Interviewer: Which surface does this minibinder cover on its target, a BolA family transcriptional regulator?

The target sequence: MSCHTTDFKGSVIDALQEAIERQIPSSQAEVSGGGGHFSINVTSPAFAGKNMLESQRMVYSAIAHLMAGDAAPVHAVDSLKTRTPPSA

The starting binder: SLAEIAEIAEAFRRLARRAGESAEPVRNFREAIRQASGEEEDIRLLRMMLENLRRYVEDKEARRQ

The predicted pose of the binder on its target:
Amino acid sequence: MSCHTTDFKGSVIDALQEAIERQIPSSQAEVSGGGGHFSINVTSPAFAGKNMLESQRMVYSAIAHLMAGDAAPVHAVDSLKTRTPPSA
Amino acid sequence: SLAEIAEIAEAFRRLARRAGESAEPVRNFREAIRQASGEEEDIRLLRMMLENLRRYVEDKEARRQ
Repeated sequence: MSCHTTDFKGSVIDALQEAIERQIPSSQAEVSGGGGHFSINVTSPAFAGKNMLESQRMVYSAIAHLMAGDAAPVHAVDSLKTRTPPSA
Repeated sequence: SLAEIAEIAEAFRRLARRAGESAEPVRNFREAIRQASGEEEDIRLLRMMLENLRRYVEDKEARRQ
């Protein structure tokens, strides 16, 4: 029996990147993974002055629709990092 | 509320033992609990992160089959 057979029209990686970059201005999302499990690293000046909790909330809110329900293309986020860009 | 944070922290400890204490989603969640207030938005985020950790753990254990 197949555990995950959804044939999402595009890449789930692309969908995650687009959702994050649409909602978090001047962000760059690096996404890897597959089989419903993904690792996400987001860089944006929008995280400056925010603690880890608030930064992670911004990302989770951007991608919540991709994680909702048993058939969601994103089943679990194995790693989520938020960073500000280097000042140089 | 603070009572809700305490309940979430207990569920977290059980999952953290199963996931491995050094796993990145465990370390992230521990820091989130430390930073959270008892306000509703923080509780909602923590519950979402708890569900994510639960899925991570259950899939990891299922793959041992």

Designer: The binder's second and third helices lie across a helical patch bearing the target's Met52, Leu53, Arg57 and Tyr60, and reach a neighbouring loop and strand, His75 to Lys81. Every structure and change in binding here is computed rather than measured.

Interviewer: What does M48Q do?

Designer: It is predicted to improve binding, so this variant becomes the parent, the design that further mutations build on. In the third helix, glutamine keeps methionine's contact with target Tyr60 but leaves Ala64. Binder Asn28 switches its hydrogen bond from the target's Leu80 backbone to Gln56. Neither change clearly explains the gain.

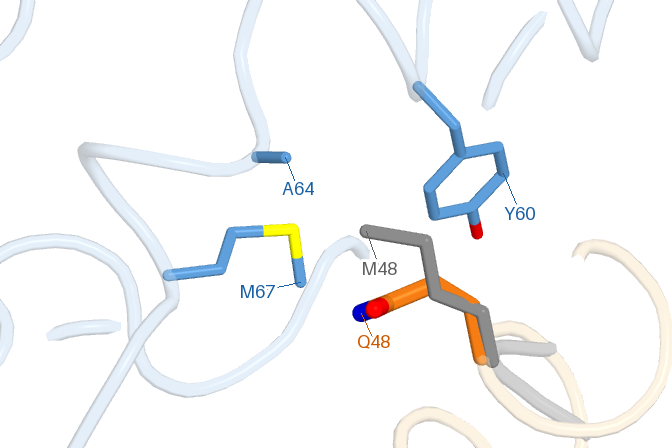
M48Q beside target Tyr60, Ala64 and Met67, with the old side chain gray, the new one orange and target residues blue. The close-ups each come from a single predicted structure, whose polar contacts are dashed; the text goes by what most predictions agree on, which may be fewer bonds.

Interviewer: And K60L, further along that helix?

Designer: It scores above the parent and is kept. Neither side chain makes lasting contact with the target, so the interface offers no explanation.

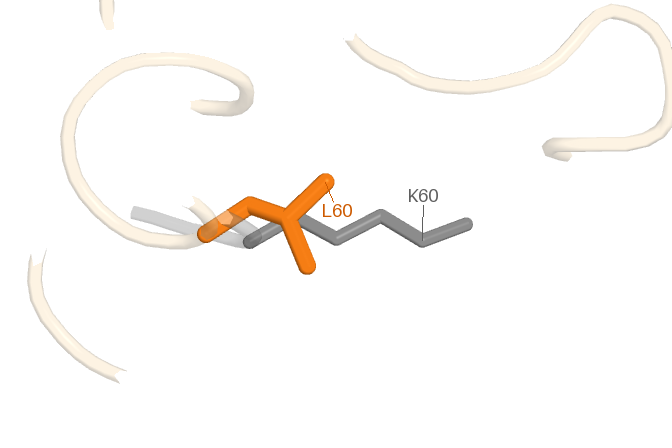
K60L, with no target residue near enough to draw.

Interviewer: What about F12N+F29L+Q48M?

Designer: Predicted binding is improved, and all three carry forward. Binder positions 12 and 29 stay off the target. The restored Met48 regains target Ala64, while binder Glu24 gains hydrogen bonds to target Ser79 and the Leu80 backbone. No single mutation can take the credit.

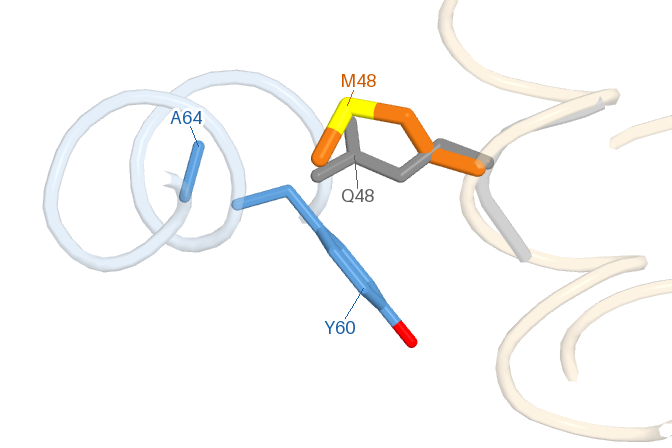
Q48M near target Tyr60 and Ala64.

Interviewer: How does Q35H+A36L+D42Q+N52L fare?

Designer: It is predicted to bind far more weakly and is dropped. Binder Gln35 had hydrogen bonds to the backbone of target Met52 and Leu53, and binder Asn52 to target Tyr60 and the Val77 backbone. All disappear, along with binder Asp42's salt bridge to target Arg57. Packing by the new leucines apparently cannot compensate.

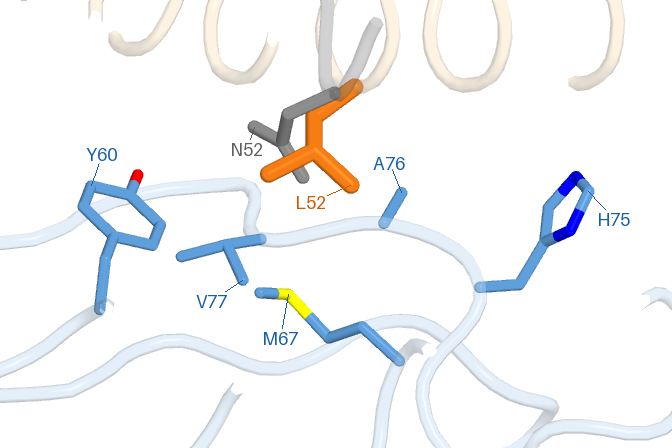
N52L among target Tyr60, Met67 and Val77.

Interviewer: And Q35I+A36L+L45P?

Designer: It scores far below the parent. Isoleucine packs where glutamine did, but its side chain cannot hydrogen-bond to the target backbone. Binder Leu36 rests against target Leu53, while position 45 loses target Tyr60. Proline may also distort the third helix, where Glu41 loses its salt bridge to target Arg57.

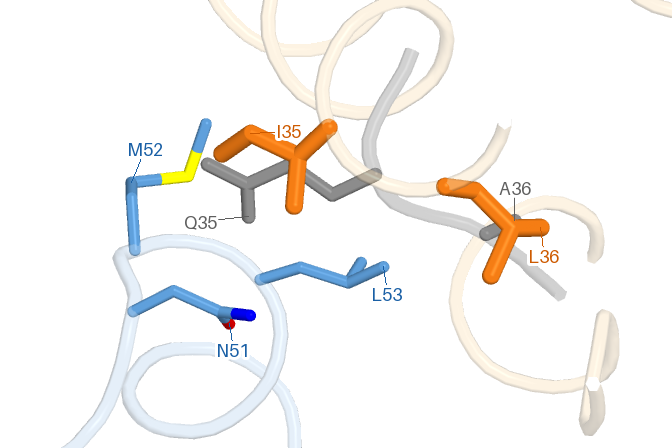
Q35I+A36L beside target Asn51, Met52 and Leu53.

Interviewer: What happens with E24V+E41R+N52H?

Designer: Predicted binding is greatly reduced. Valine gives up binder Glu24's hydrogen bonds and its salt bridge to target Lys81. E41R puts a positive charge beside target Arg57, probably turning attraction into repulsion. Histidine keeps the bond to the target's Val77 backbone but loses the one to Tyr60.

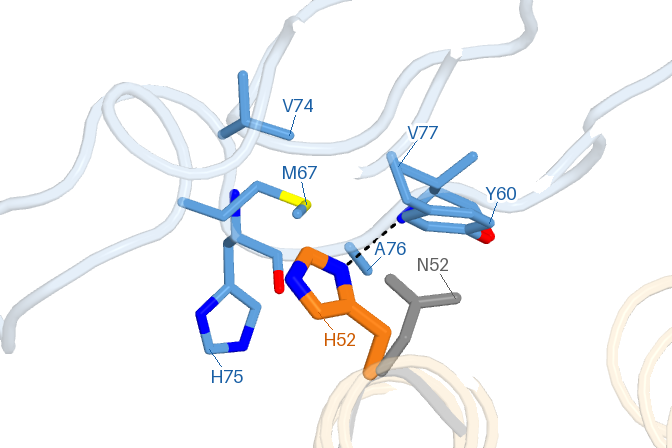
N52H with target Tyr60, Met67, Ala76 and Val77.

Interviewer: What about E51F alone?

Designer: Predicted binding is essentially unchanged, so the parent stays. This third-helix glutamate has no steady partner, and phenylalanine only grazes target Met67, perhaps too lightly to matter.

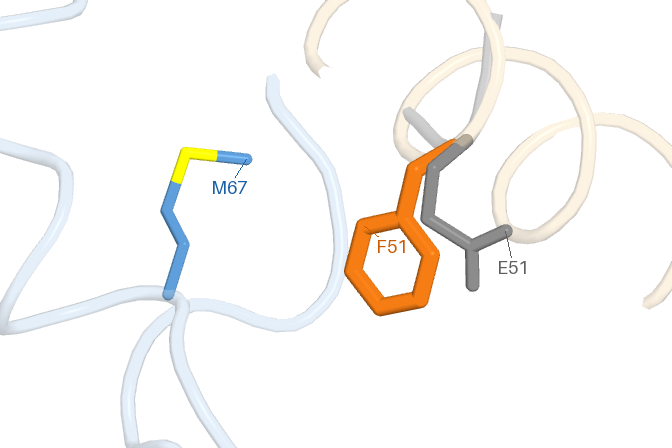
E51F near target Met67.

Interviewer: And A32S+N52D+Y56R+R63A?

Designer: It is expected to hurt badly. No reliable bound arrangement emerges, so the new contacts are unknown. In the parent, binder Tyr56 lies against target Asp78, and binder Asn52 bonds to the target backbone. Aspartate lacks asparagine's hydrogen-bond donor and is costly to bury, which is one possible cause.

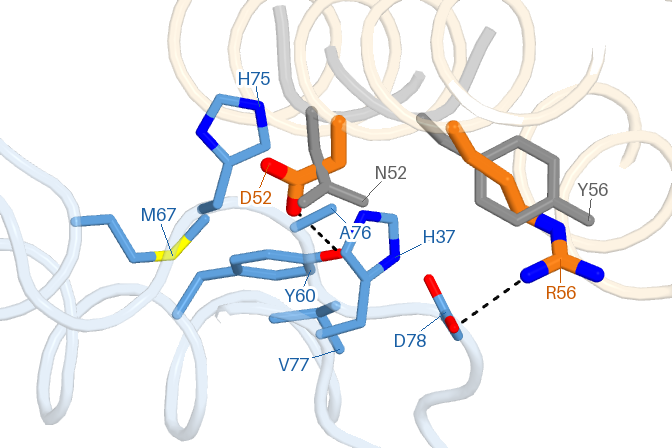
N52D+Y56R with target Tyr60, Met67, Val77 and Asp78.

Interviewer: How does N12F+A23P+P25A+L45A compare?

Designer: It is predicted to impair binding. Binder positions 12 and 23 remain clear of the target. P25A loosens the contact with target Asp78, and L45A loses target Leu53 and Tyr60 while keeping Arg57. The loss cannot be pinned on any one mutation.

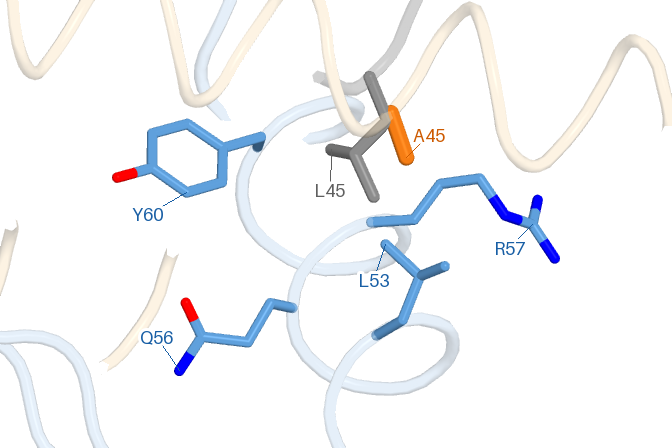
L45A facing target Leu53, Arg57 and Tyr60.

Interviewer: What of P25R+E41Y+M49K+R55L?

Designer: It scores far below the parent, and the binder cannot be placed with confidence. The mutations remove side chains that met target Asp78, Arg57 and Tyr60, as well as binder Arg55, which bonded to the backbone of target Met67 and His75. Leucine's side chain cannot make those bonds, which may contribute.

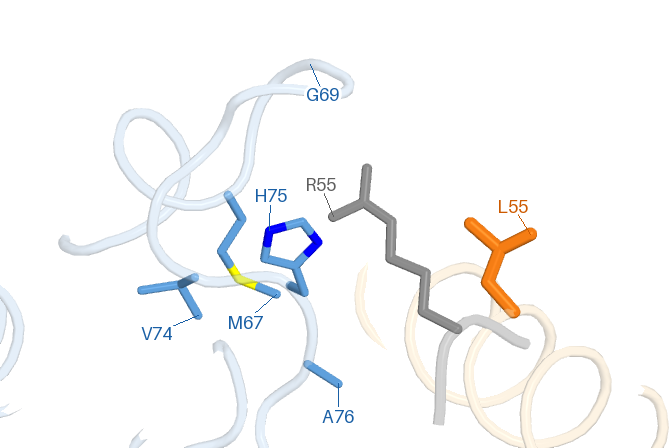
R55L laid onto the parent's pose, near target Met67, Gly69, Val74 and His75.

Interviewer: And L45G by itself?

Designer: It scores about level with the parent and is not kept. Glycine gives up most of leucine's packing against target Leu53, Arg57 and Tyr60, but binder Ala32 and Leu46 now settle against that Leu53. Neighbours seem able to compensate, so a small residue here need not explain the drop with the variant containing L45A.

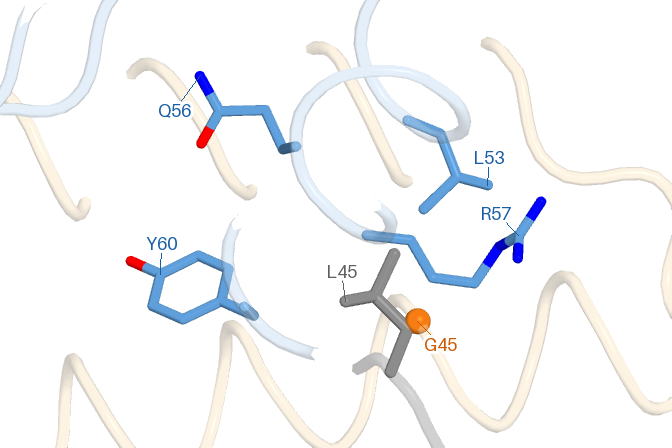
L45G opposite target Leu53, Arg57 and Tyr60.

Interviewer: What does I43V do?

Designer: It makes no appreciable difference to predicted binding, and the parent stands. Neither side chain at this third-helix position engages the target.

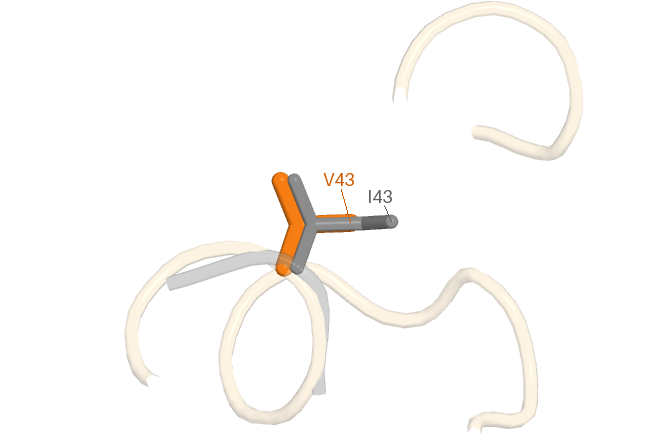
I43V, with no target residue within drawing distance.

Interviewer: How about A32W, in the second helix?

Designer: That variant is predicted to bind much more weakly. Alanine only brushes target Met52 and Leu53, whereas tryptophan presses against Leu53 and hydrogen-bonds to Gln56. Meanwhile, binder Glu24 and Asn28 lose their bonds to the target's Leu80 backbone, and binder Pro25 leaves target Asp78. The bulky ring probably levers the helix away from the strand.

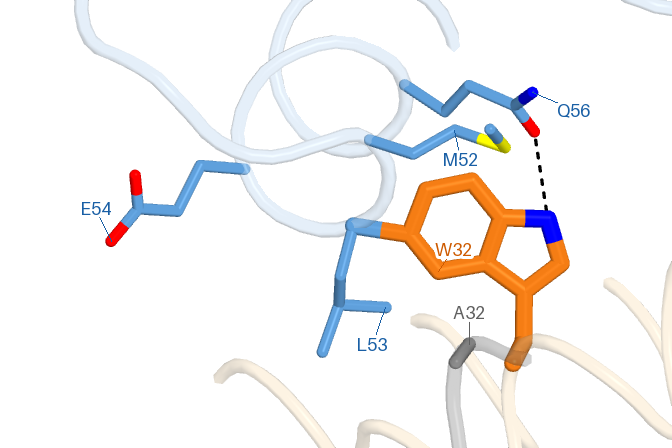
A32W beside target Met52, Leu53 and Gln56.

Interviewer: And D59N?

Designer: Predicted binding is about the same, so aspartate stays. Asparagine still lies against target His37 but loses the hydrogen bond, suggesting that this bond, late in the third helix, adds little.

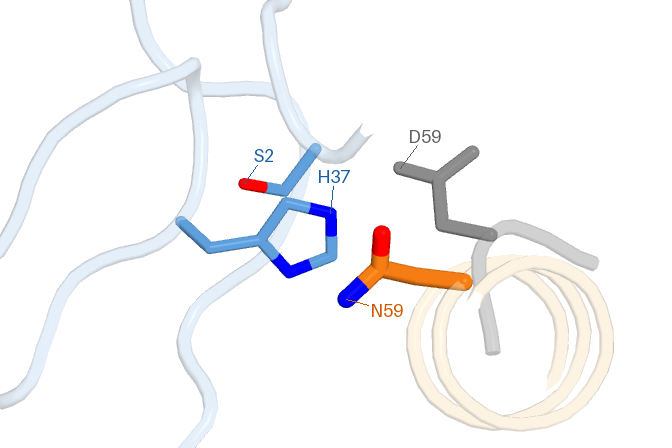
D59N near target Ser2 and His37.

Interviewer: What comes of A32G+L45G+E51F+E58R?

Designer: It is predicted to bind more tightly and becomes the parent. Both glycines only skim the target, and binder Arg58 has no steady partner. Binder Phe51 now packs against target Met67, binder Leu46 against target Leu53, and binder Met48 against target Ser61. Binder Asp42, however, loses its salt bridge and sits near the target's negatively charged Glu54. L45G and E51F were each neutral alone. Smaller side chains may let the helices seat more closely, but the cause is not isolated.

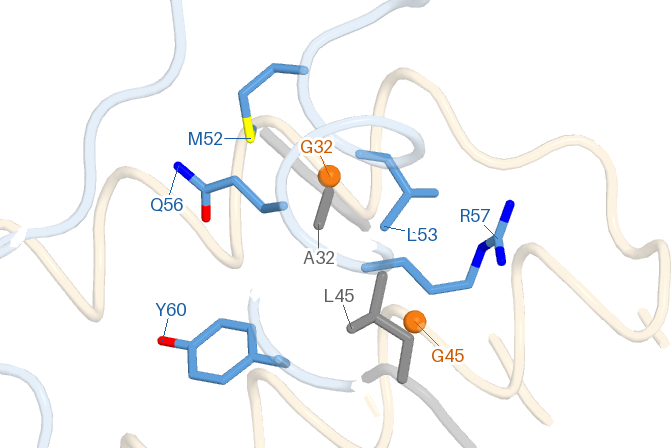
A32G+L45G with target Met52, Leu53, Arg57 and Tyr60.

Interviewer: What about Q35N?

Designer: It scores much like the new parent, which is retained. The shorter amide touches target Asn51 but loses the bonds to the Met52 and Leu53 backbone. Those bonds appear dispensable in this parent, which cautions against blaming binder position 35 for the earlier combined losses.

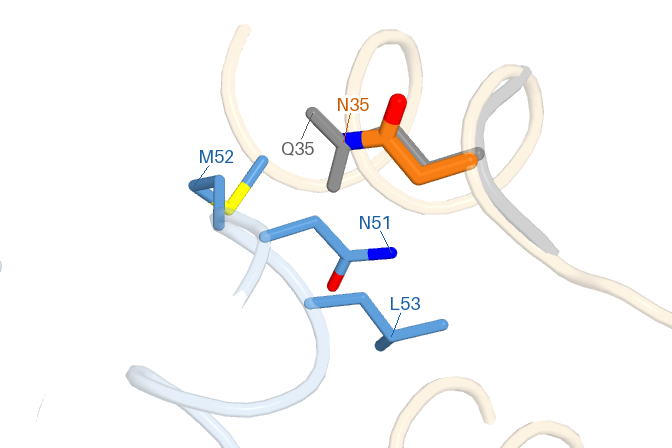
Q35N beside target Asn51, Met52 and Leu53.

Interviewer: And G32Y+R58H+D59T?

Designer: It is predicted to impair binding severely. Binder His58 stays off the target, and Thr59 touches target His37 without a hydrogen bond. Tyrosine packs against target Met52 and Leu53 and bonds to Gln56, while the same strand contacts vanish as with tryptophan. That parallel makes bulk at binder position 32 the likeliest cause.

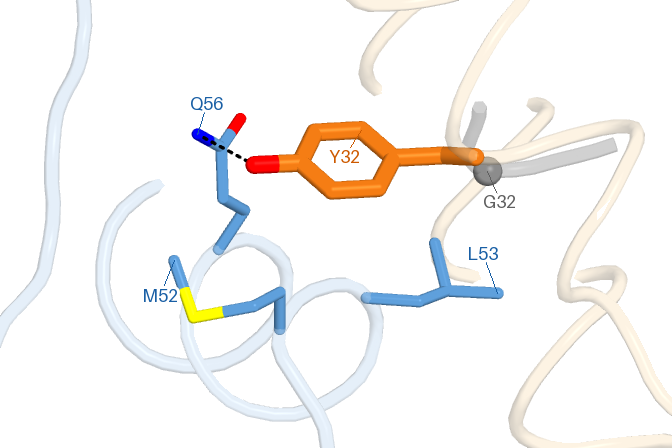
G32Y with target Met52, Leu53 and Gln56.

Interviewer: Which design comes out best overall?

Designer: The one carrying F12N+F29L+A32G+L45G+E51F+E58R+K60L, with Met48 restored. It scores far above the start, and its interface is predicted with confidence.

Its sequence: SLAEIAEIAEANRRLARRAGESAEPVRNLREGIRQASGEEEDIRGLRMMLFNLRRYVRDLEARRQ

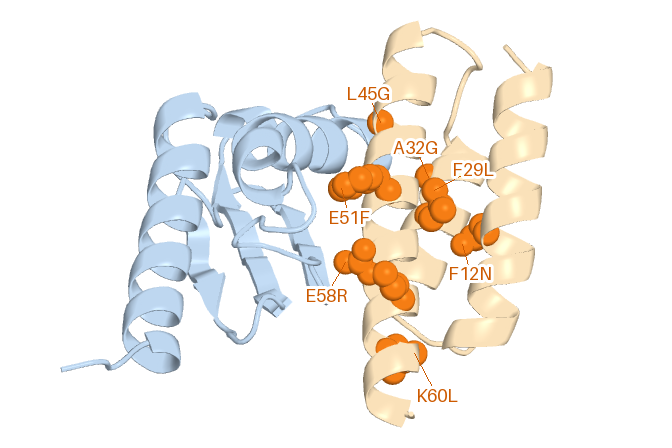
The final complex, with the target pale blue, the binder pale orange and side chains that differ from the start as orange spheres.

Interviewer: So what does this target want from a binder?

Designer: The predictions favor polar side chains that reach its exposed backbone: the binder's Glu24 and Asn28 at target Leu80, its Asn52 at target Val77, and its Arg55 at target Met67, Gly69, Val74 and His75. They also favor glutamates at binder positions 24 and 41, opposite target Lys81 and Arg57. That evidence comes from contacts and combined mutations, so each residue's share is uncertain.

Hydrophobic packing completes the modelled interface, with binder Leu46 on target Leu53, binder Met48 and Met49 on target Tyr60, and binder Phe51 on target Met67. Binder position 32 is best kept small, while 45 tolerates glycine, and 35 and 59 tolerate asparagine.

The predictions argue most clearly against a large aromatic at binder position 32 and, more tentatively, against proline within the third helix, positive charge facing target Arg57, or replacing binder Asn52. A new local contact is unlikely to help if it pulls the rest of the helix off the target.